# Reshaping a nanobody against a Shewanella N-acetyltransferase

Target, a Shewanella N-acetyltransferase or one domain of it: MSSIQTQSKPYLFITINDDQVDFTSTFVPDNLRGQGFAEKLVRYGLSWAKAANLEVKASCWYVQKFL

Starting nanobody: EVQLQASGGGLVQAGGSLRLSCAASGRLSLGVVSAWFRQAPGKEREFVTAINYILGSTSYTDSVKGRFTISRDNAKNTVYLEMNSLKPEDTAVYYCATTNLLGDGDYGGEDLYFYWGQGTQVTVSS

A model of the two together, with the target as the first chain:
């Protein structure tokens, strides 16, 4: 695993402060696009943030769709 | 702007224990995953352990399982490595690293980590 572009699984870029989380970008390997993997990861991250009582911010346009 | 300060290394006899600390300075948190890597002289740097703050999961390379424990104190912006039953083979410079990438994949790759500490030396004598 030498770079994020060659990862075999999706990643969600998150910035966390004490009471705020910002979902800043989403990475999906080319061979996995269109299969709902990014959606599952975003929904997991948002569910976690809600359970932790964090203020959610979505700089990533993709994540904004779920708010 | 994130700077990581690793400390707590030293010289210890085989069978002994050490606790390493890695404190993040500045405004930013330790990210979503914190990890320890180590590099012995003449060897490539290798993954030791990681803790995923969001998933609540930990992982360890096989050679340290049962002996090392990673933990994280978010209030202090510090990650720890408790090392027990130390062996001469654990002699290395230990580096802490953090990333803001959330995924359910393997965090053993060095290129996943955005911020690195300068390292702390651990020397285990026989």
């Amino acid at each position: 695993m030498s770079s994020i572009q060659t990862q075999s699984k999706p990643y969600l870029f998150i910035t966390i402060n004490d009471d705020q989380v910002d979902f800043t970008s989403t990475f999906v390997p080319d061979n996995l696009r269109g299969q709902g993997f990014a959606e599952k990861l975003v929904r997991y991250g948002l569910s976690w943030a809600k359970a932790a009582n964090l203020e959610v911010k979505a700089s990533c346009w993709y994540v904004q769709k779920f708010l | 702007e994130v700077q990581l300060q690793a400390s707590g290394g030293g010289l210890v006899q085989a069978g002994g224990s050490l606790r390493l600390s890695c404190a993040a300075s500045g405004r930013l948190s330790l990210g979503v995953v914190s990890a320890w890597f180590r590099q012995a002289p003449g060897k490539e740097r290798e993954f030791v352990t990681a803790i995923n703050y969001i998933l609540g999961s930990t992982s360890y390379t096989d050679s340290v399982k049962g002996r090392f424990t990673i933990s994280r104190d978010n209030a202090k912006n510090t990650v720890y490595l408790e090392m027990n039953s130390l062996k001469p083979e654990d002699t290395a410079v230990y580096y802490c690293a953090t990333t803001n990438l959330l995924g359910d994949g393997d965090y053993g790759g060095e290129d996943l980590y955005f911020y690195w500490g300068q390292g702390t030396q651990v020397t285990v004598s026989s």

The site joins a stretch of target strand, Y11 to N17, to a helical face carrying K40, L41, Y44 and W48, with the target's N-terminus alongside. The nanobody's CDR3 pairs with the strand through backbone hydrogen bonds, CDR1 meets target I14 and I16, and CDR2 rests on the helix. Numbering runs sequentially along each chain, without an antibody scheme.

All structures and outcomes here are a model's predictions, plausible but untested by experiment.

## I54M

Binder I54, in CDR2, lies against target W48. If you make I54M, predicted binding goes down. The mutant has no reliable pose, but a flexible methionine may fit the indole less snugly than a compact, branched isoleucine.

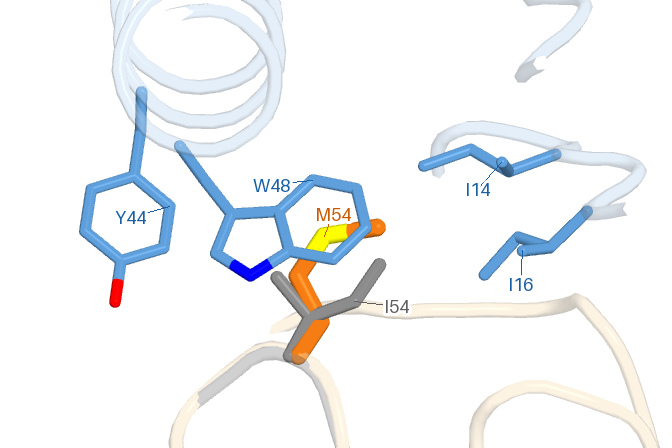
I54M overlaid on the earlier pose near target Y44 and W48, with the old side chain gray, the new one orange and target residues blue. In every panel, a dashed line is a polar contact in that particular model; a bond that most other predictions lack is treated as absent in the text.

## N100S + L112F

In CDR3, N100 contacts target F13 and I14 and pairs with the I14 backbone, while L112 touches target Q7. In terms of predicted binding, N100S + L112F is a step backward from the starting design. The model cannot place this mutant with confidence, and either the smaller serine or the bulkier phenylalanine could be responsible.

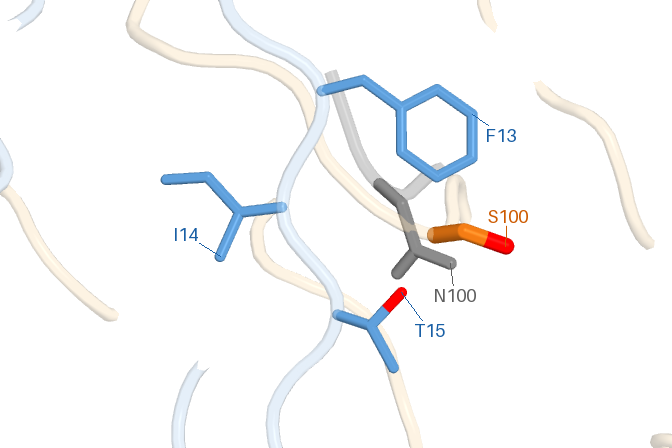
N100S overlaid on the earlier pose, with target F13, I14 and T15.

## G105N + D111A

CDR3's G105 grazes target K9, and D111 sits against target S3. It would seem that G105N + D111A leaves computed affinity lower. No dependable pose emerges. Losing glycine's flexibility or aspartate's polar group might matter, but the two cannot be separated.

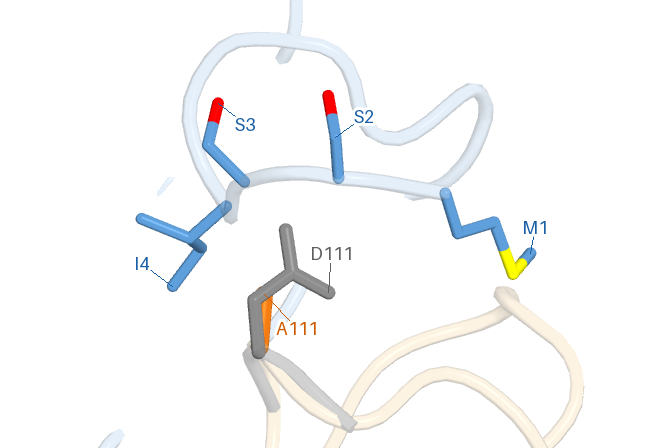
D111A overlaid on the earlier pose, with target M1 to I4.

## V32F

Binder V32, in CDR1, rests on target I14. If V32F is made, predicted binding is poorer. The pose is uncertain, though a phenyl ring plausibly needs more room than this spot offers. The starting design remains the current lead.

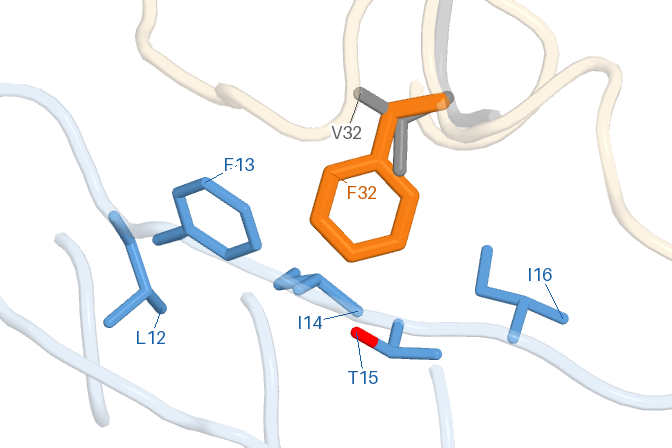
V32F overlaid on the earlier pose, with target L12 to I16.

## G103L

G103, in CDR3, only brushes target P10, Y11 and L41. If you make G103L, predicted binding goes up, and this mutant becomes the current lead.

The leucine lies against target K9 and Y11, probably burying surface that glycine leaves open. Binder D106 gains a backbone hydrogen bond to target K9, and D111 a hydrogen bond to target S3. Meanwhile, binder S29 loses its bond to the target I16 backbone, and N100 its packing against target I14.

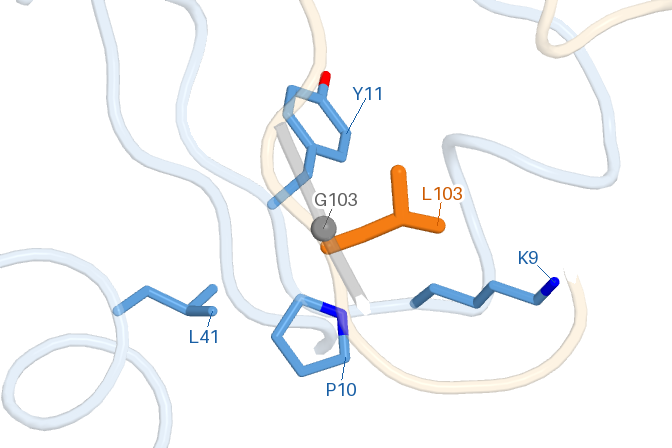
G103L with target K9, P10, Y11 and L41.

## L55N + L102M

CDR2's L55 leans on target Y44. CDR3's L102 pairs with the target L12 backbone and contacts L12 and I14. In the model, L55N + L102M is a large step backward from the current lead. There is no trustworthy pose. A polar amide may suit the tyrosine ring poorly, but the methionine could share the blame.

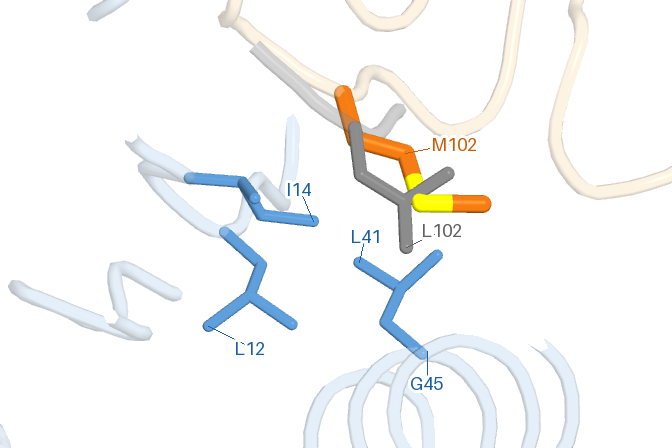
L102M overlaid on the earlier pose, with target L12, I14, L41 and G45.

## L30R

Binder L30, in CDR1, has no lasting contact with the target. It would seem that L30R leaves predicted affinity higher, and the change is carried forward.

The arginine lies along target I16 and hydrogen-bonds to the D18 backbone, although binder Y53 stops packing against target W48. Arginine likely suits this edge because its long stem can cover a hydrophobic residue while its tip reaches a polar partner.

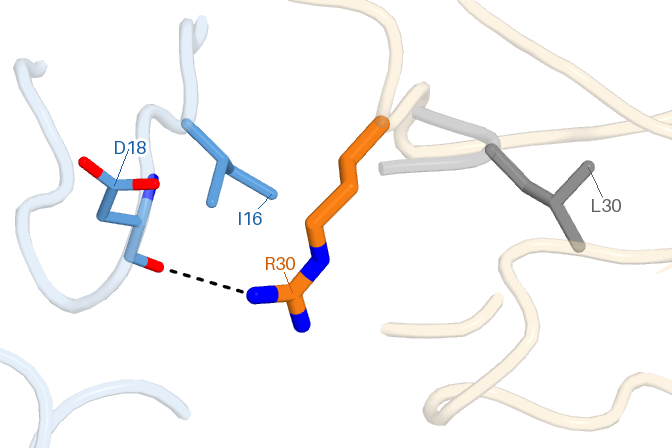
L30R with target I16 and D18.

## L102F

Binder L102 now contacts target L12, I14 and L41, spanning strand and helix. If L102F is made, binding is expected to be better, so it joins the current lead.

Phenylalanine keeps those contacts and the backbone bond to target L12, and also reaches Y44. The ring seems to fill the hydrophobic space between strand and helix more completely.

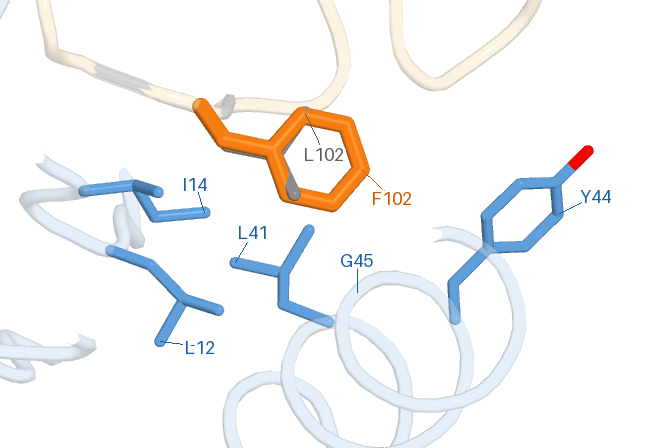
L102F with target L12, I14, L41, Y44 and G45.

## L101F

Next door, binder L101 nestles among target T6, Y11 and F13. If you make L101F, predicted binding drops sharply. The model finds no convincing pose. My reading is that this niche, already flanked by two target rings, is too tight for a third.

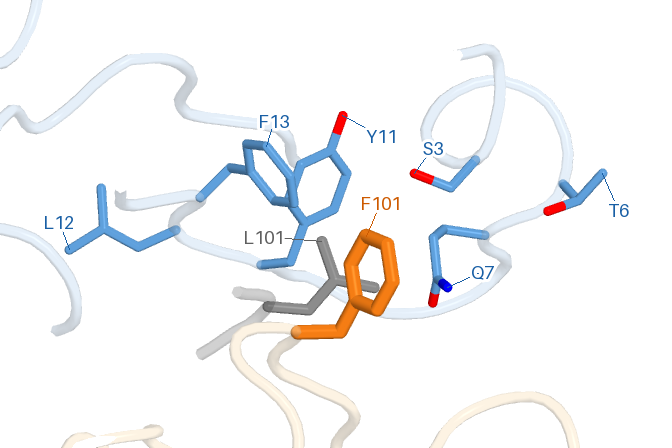
L101F with target T6, Y11, F13 and their neighbors.

## L28G

CDR1's L28 makes no consistent target contact. In terms of computed binding, L28G is neither a gain nor a loss, and the current lead keeps its leucine. The glycine makes a backbone hydrogen bond to target N17, evidently with little net benefit.

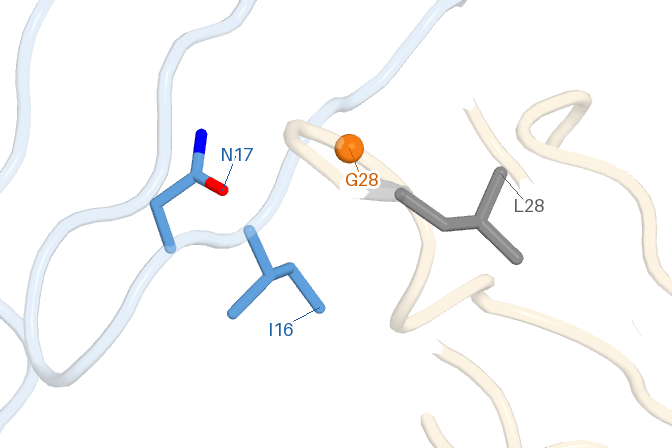
L28G with target I16 and N17, the old binder overlaid on the new pose.

## S29Q + N100I

In the current lead, CDR1's S29 again hydrogen-bonds to the target I16 backbone. Binder N100 contacts target F13 and I14, bonding to the I14 backbone through both main chain and side chain. It would seem that S29Q + N100I leaves predicted affinity far lower.

The pose is unresolved. Isoleucine cannot make the side-chain bond and glutamine may overshoot serine's partner, but neither change is tested alone.

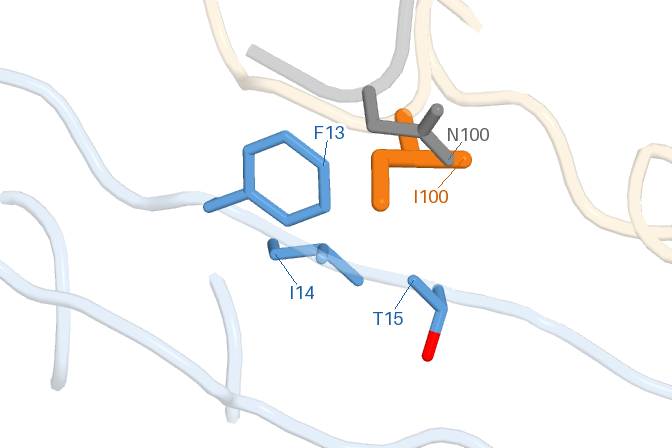
N100I overlaid on the earlier pose, with target F13, I14 and T15.

## D106G

CDR3's D106 by now only skims target K9. If D106G is made, modelled binding is much poorer, with no settled pose. So faint a contact does not explain this; perhaps glycine loosens the loop.

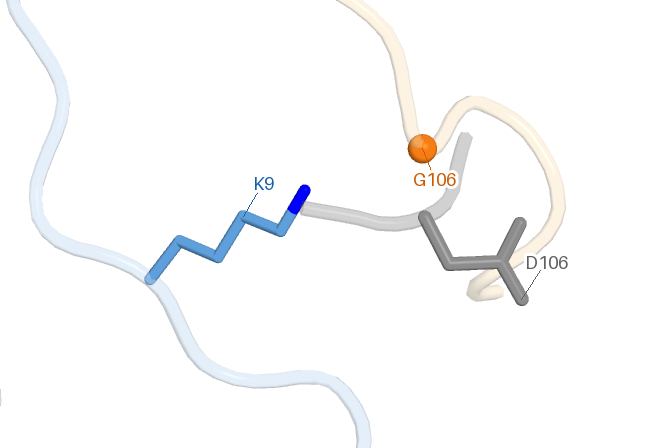
D106G with target K9.

## F114W

Binder F114, late in CDR3, lies against target F13. If you make F114W, predicted binding falls steeply. Tryptophan still contacts F13, but binder N100 loses its side-chain bond to the target I14 backbone. The larger ring may disturb that neighboring arrangement.

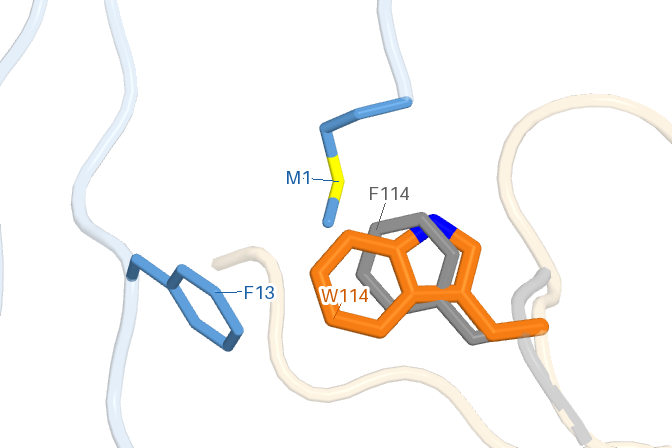
F114W with target M1 and F13.

## L101I + D104L

Binder L101 sits among target T6, Y11 and F13, while D104, also in CDR3, hardly reaches target K40 and L41. In terms of predicted binding, L101I + D104L is an improvement over the current lead, and both changes are kept.

Isoleucine retains the same partners. L104 settles onto target K40, L41 and Y44, while binder F102 loses contact with target I14. A leucine plausibly suits this largely hydrophobic patch better than a carboxylate, though the gain belongs to the pair.

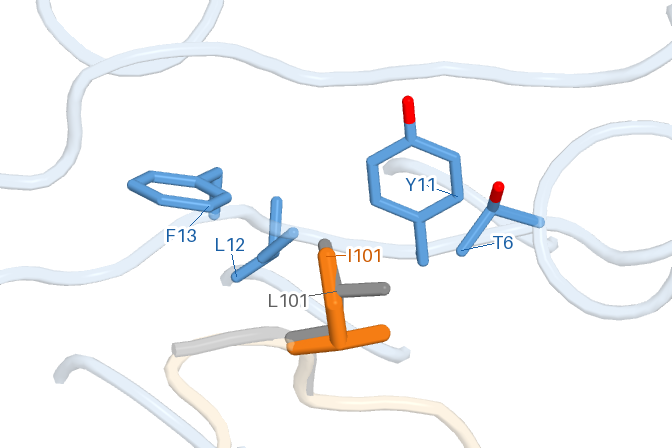
L101I with target T6, Y11, L12 and F13.

## F102L

Binder F102 now contacts target L12, L41 and Y44, and F102L restores the original residue. It would seem that this leaves computed affinity lower, so phenylalanine stays.

Leucine keeps the backbone bond and touches target L12 and L41, but misses Y44. Binder R30 also loses its packing on target I16, and Y53 its bond to target W48. This supports the idea that the ring's reach matters.

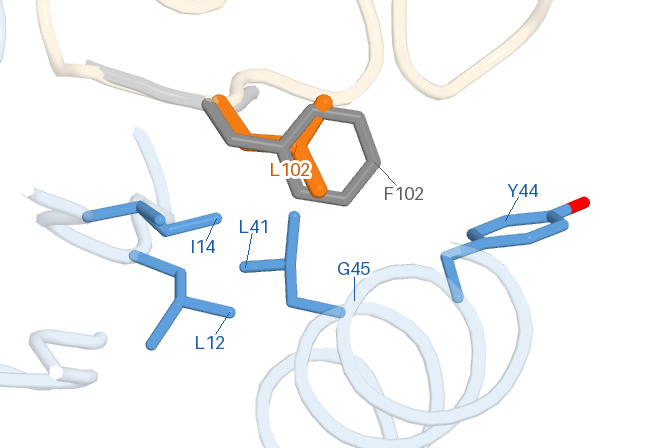
F102L with target L12, I14, L41, Y44 and G45.

## Y53M

CDR2's Y53 makes a backbone hydrogen bond to target W48. If Y53M is made, binding is predicted to be far poorer. Methionine holds no stable target contact, although binder N100 regains packing against target I14. Since the lost bond uses the backbone, the tyrosine ring may act indirectly, by positioning CDR2.

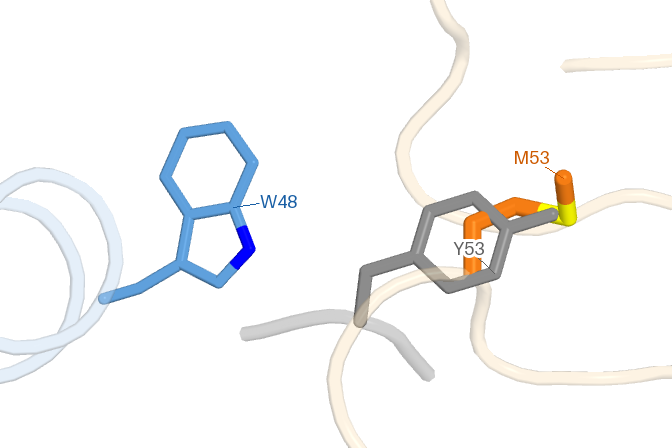
Y53M with target W48.

## N100S + F102M

Binder N100 touches target F13 and bonds to the I14 backbone, while F102 bridges target L12, L41 and Y44. If you make N100S + F102M, predicted binding goes down a long way.

Serine preserves asparagine's contacts. Methionine keeps the backbone bond and both helix contacts, but no longer packs against target L12. Binder Y53 loses its bond to target W48, and L28 gains contact with target N17. Poorer filling at 102 is a reasonable suspect, but serine's share is unknown.

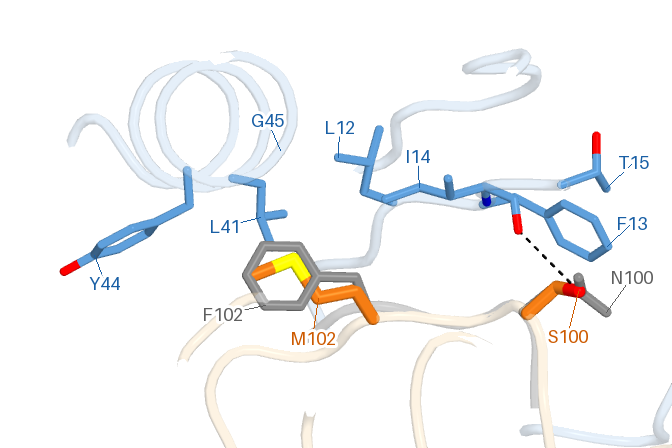
N100S + F102M with target L12 to T15, L41, Y44 and G45.

## D106T

Binder D106 lightly brushes target Q5 and K9. In terms of modelled binding, D106T is about level with the current lead, which keeps its aspartate. Threonine still grazes K9. Taken with D106G, this suggests that having a side chain here matters more than having a charge.

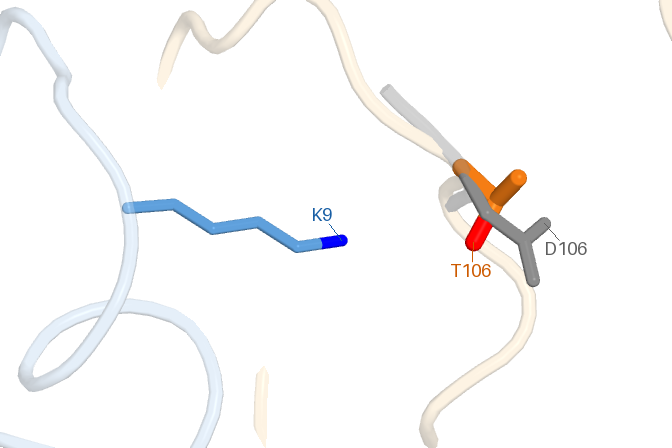
D106T with target K9.

## What this target wants from a binder

The best design carries L30R + L101I + L102F + G103L + D104L. It has a confidently modelled interface and is predicted to bind far better than the start.

Final sequence: EVQLQASGGGLVQAGGSLRLSCAASGRLSRGVVSAWFRQAPGKEREFVTAINYILGSTSYTDSVKGRFTISRDNAKNTVYLEMNSLKPEDTAVYYCATTNIFLLGDYGGEDLYFYWGQGTQVTVSS

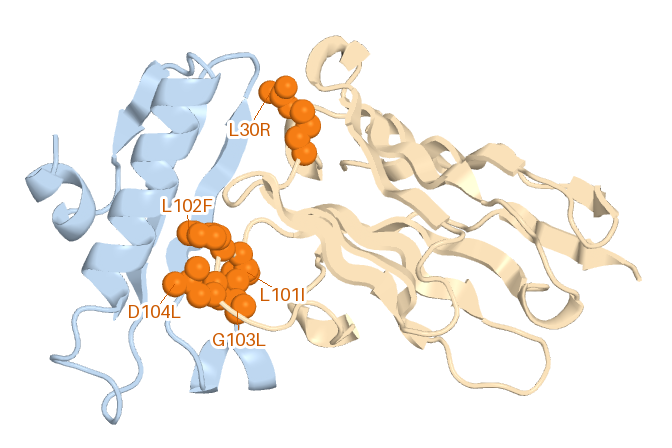
The final complex, with the target pale blue, the binder pale orange and the changed side chains as orange spheres.

The predictions favor a CDR3 that pairs with the target backbone at L12 and I14, through binder positions 102 and 100, and presents a run of hydrophobic side chains. Position 101 suits a branched aliphatic residue beside target Y11 and F13, and 102 a phenylalanine spanning strand and helix. Leucines at 103 and 104 cover target Y11 and the helix respectively, though 104 is only changed alongside 101.

Around that core, the model favors keeping binder N100, V32 against target I14, F114 against target F13, and Y53, I54 and L55 at target Y44 and W48. At the edge it prefers arginine at binder position 30, and the final design also has a salt bridge from binder R27 to target D18.

The predictions argue against more bulk at binder positions 32, 101 and 114, leucine at 102, methionine at 53 or 54, and glycine at 106. Added bulk helps where there appears to be open hydrophobic surface, and tends to hurt where the fit already looks close.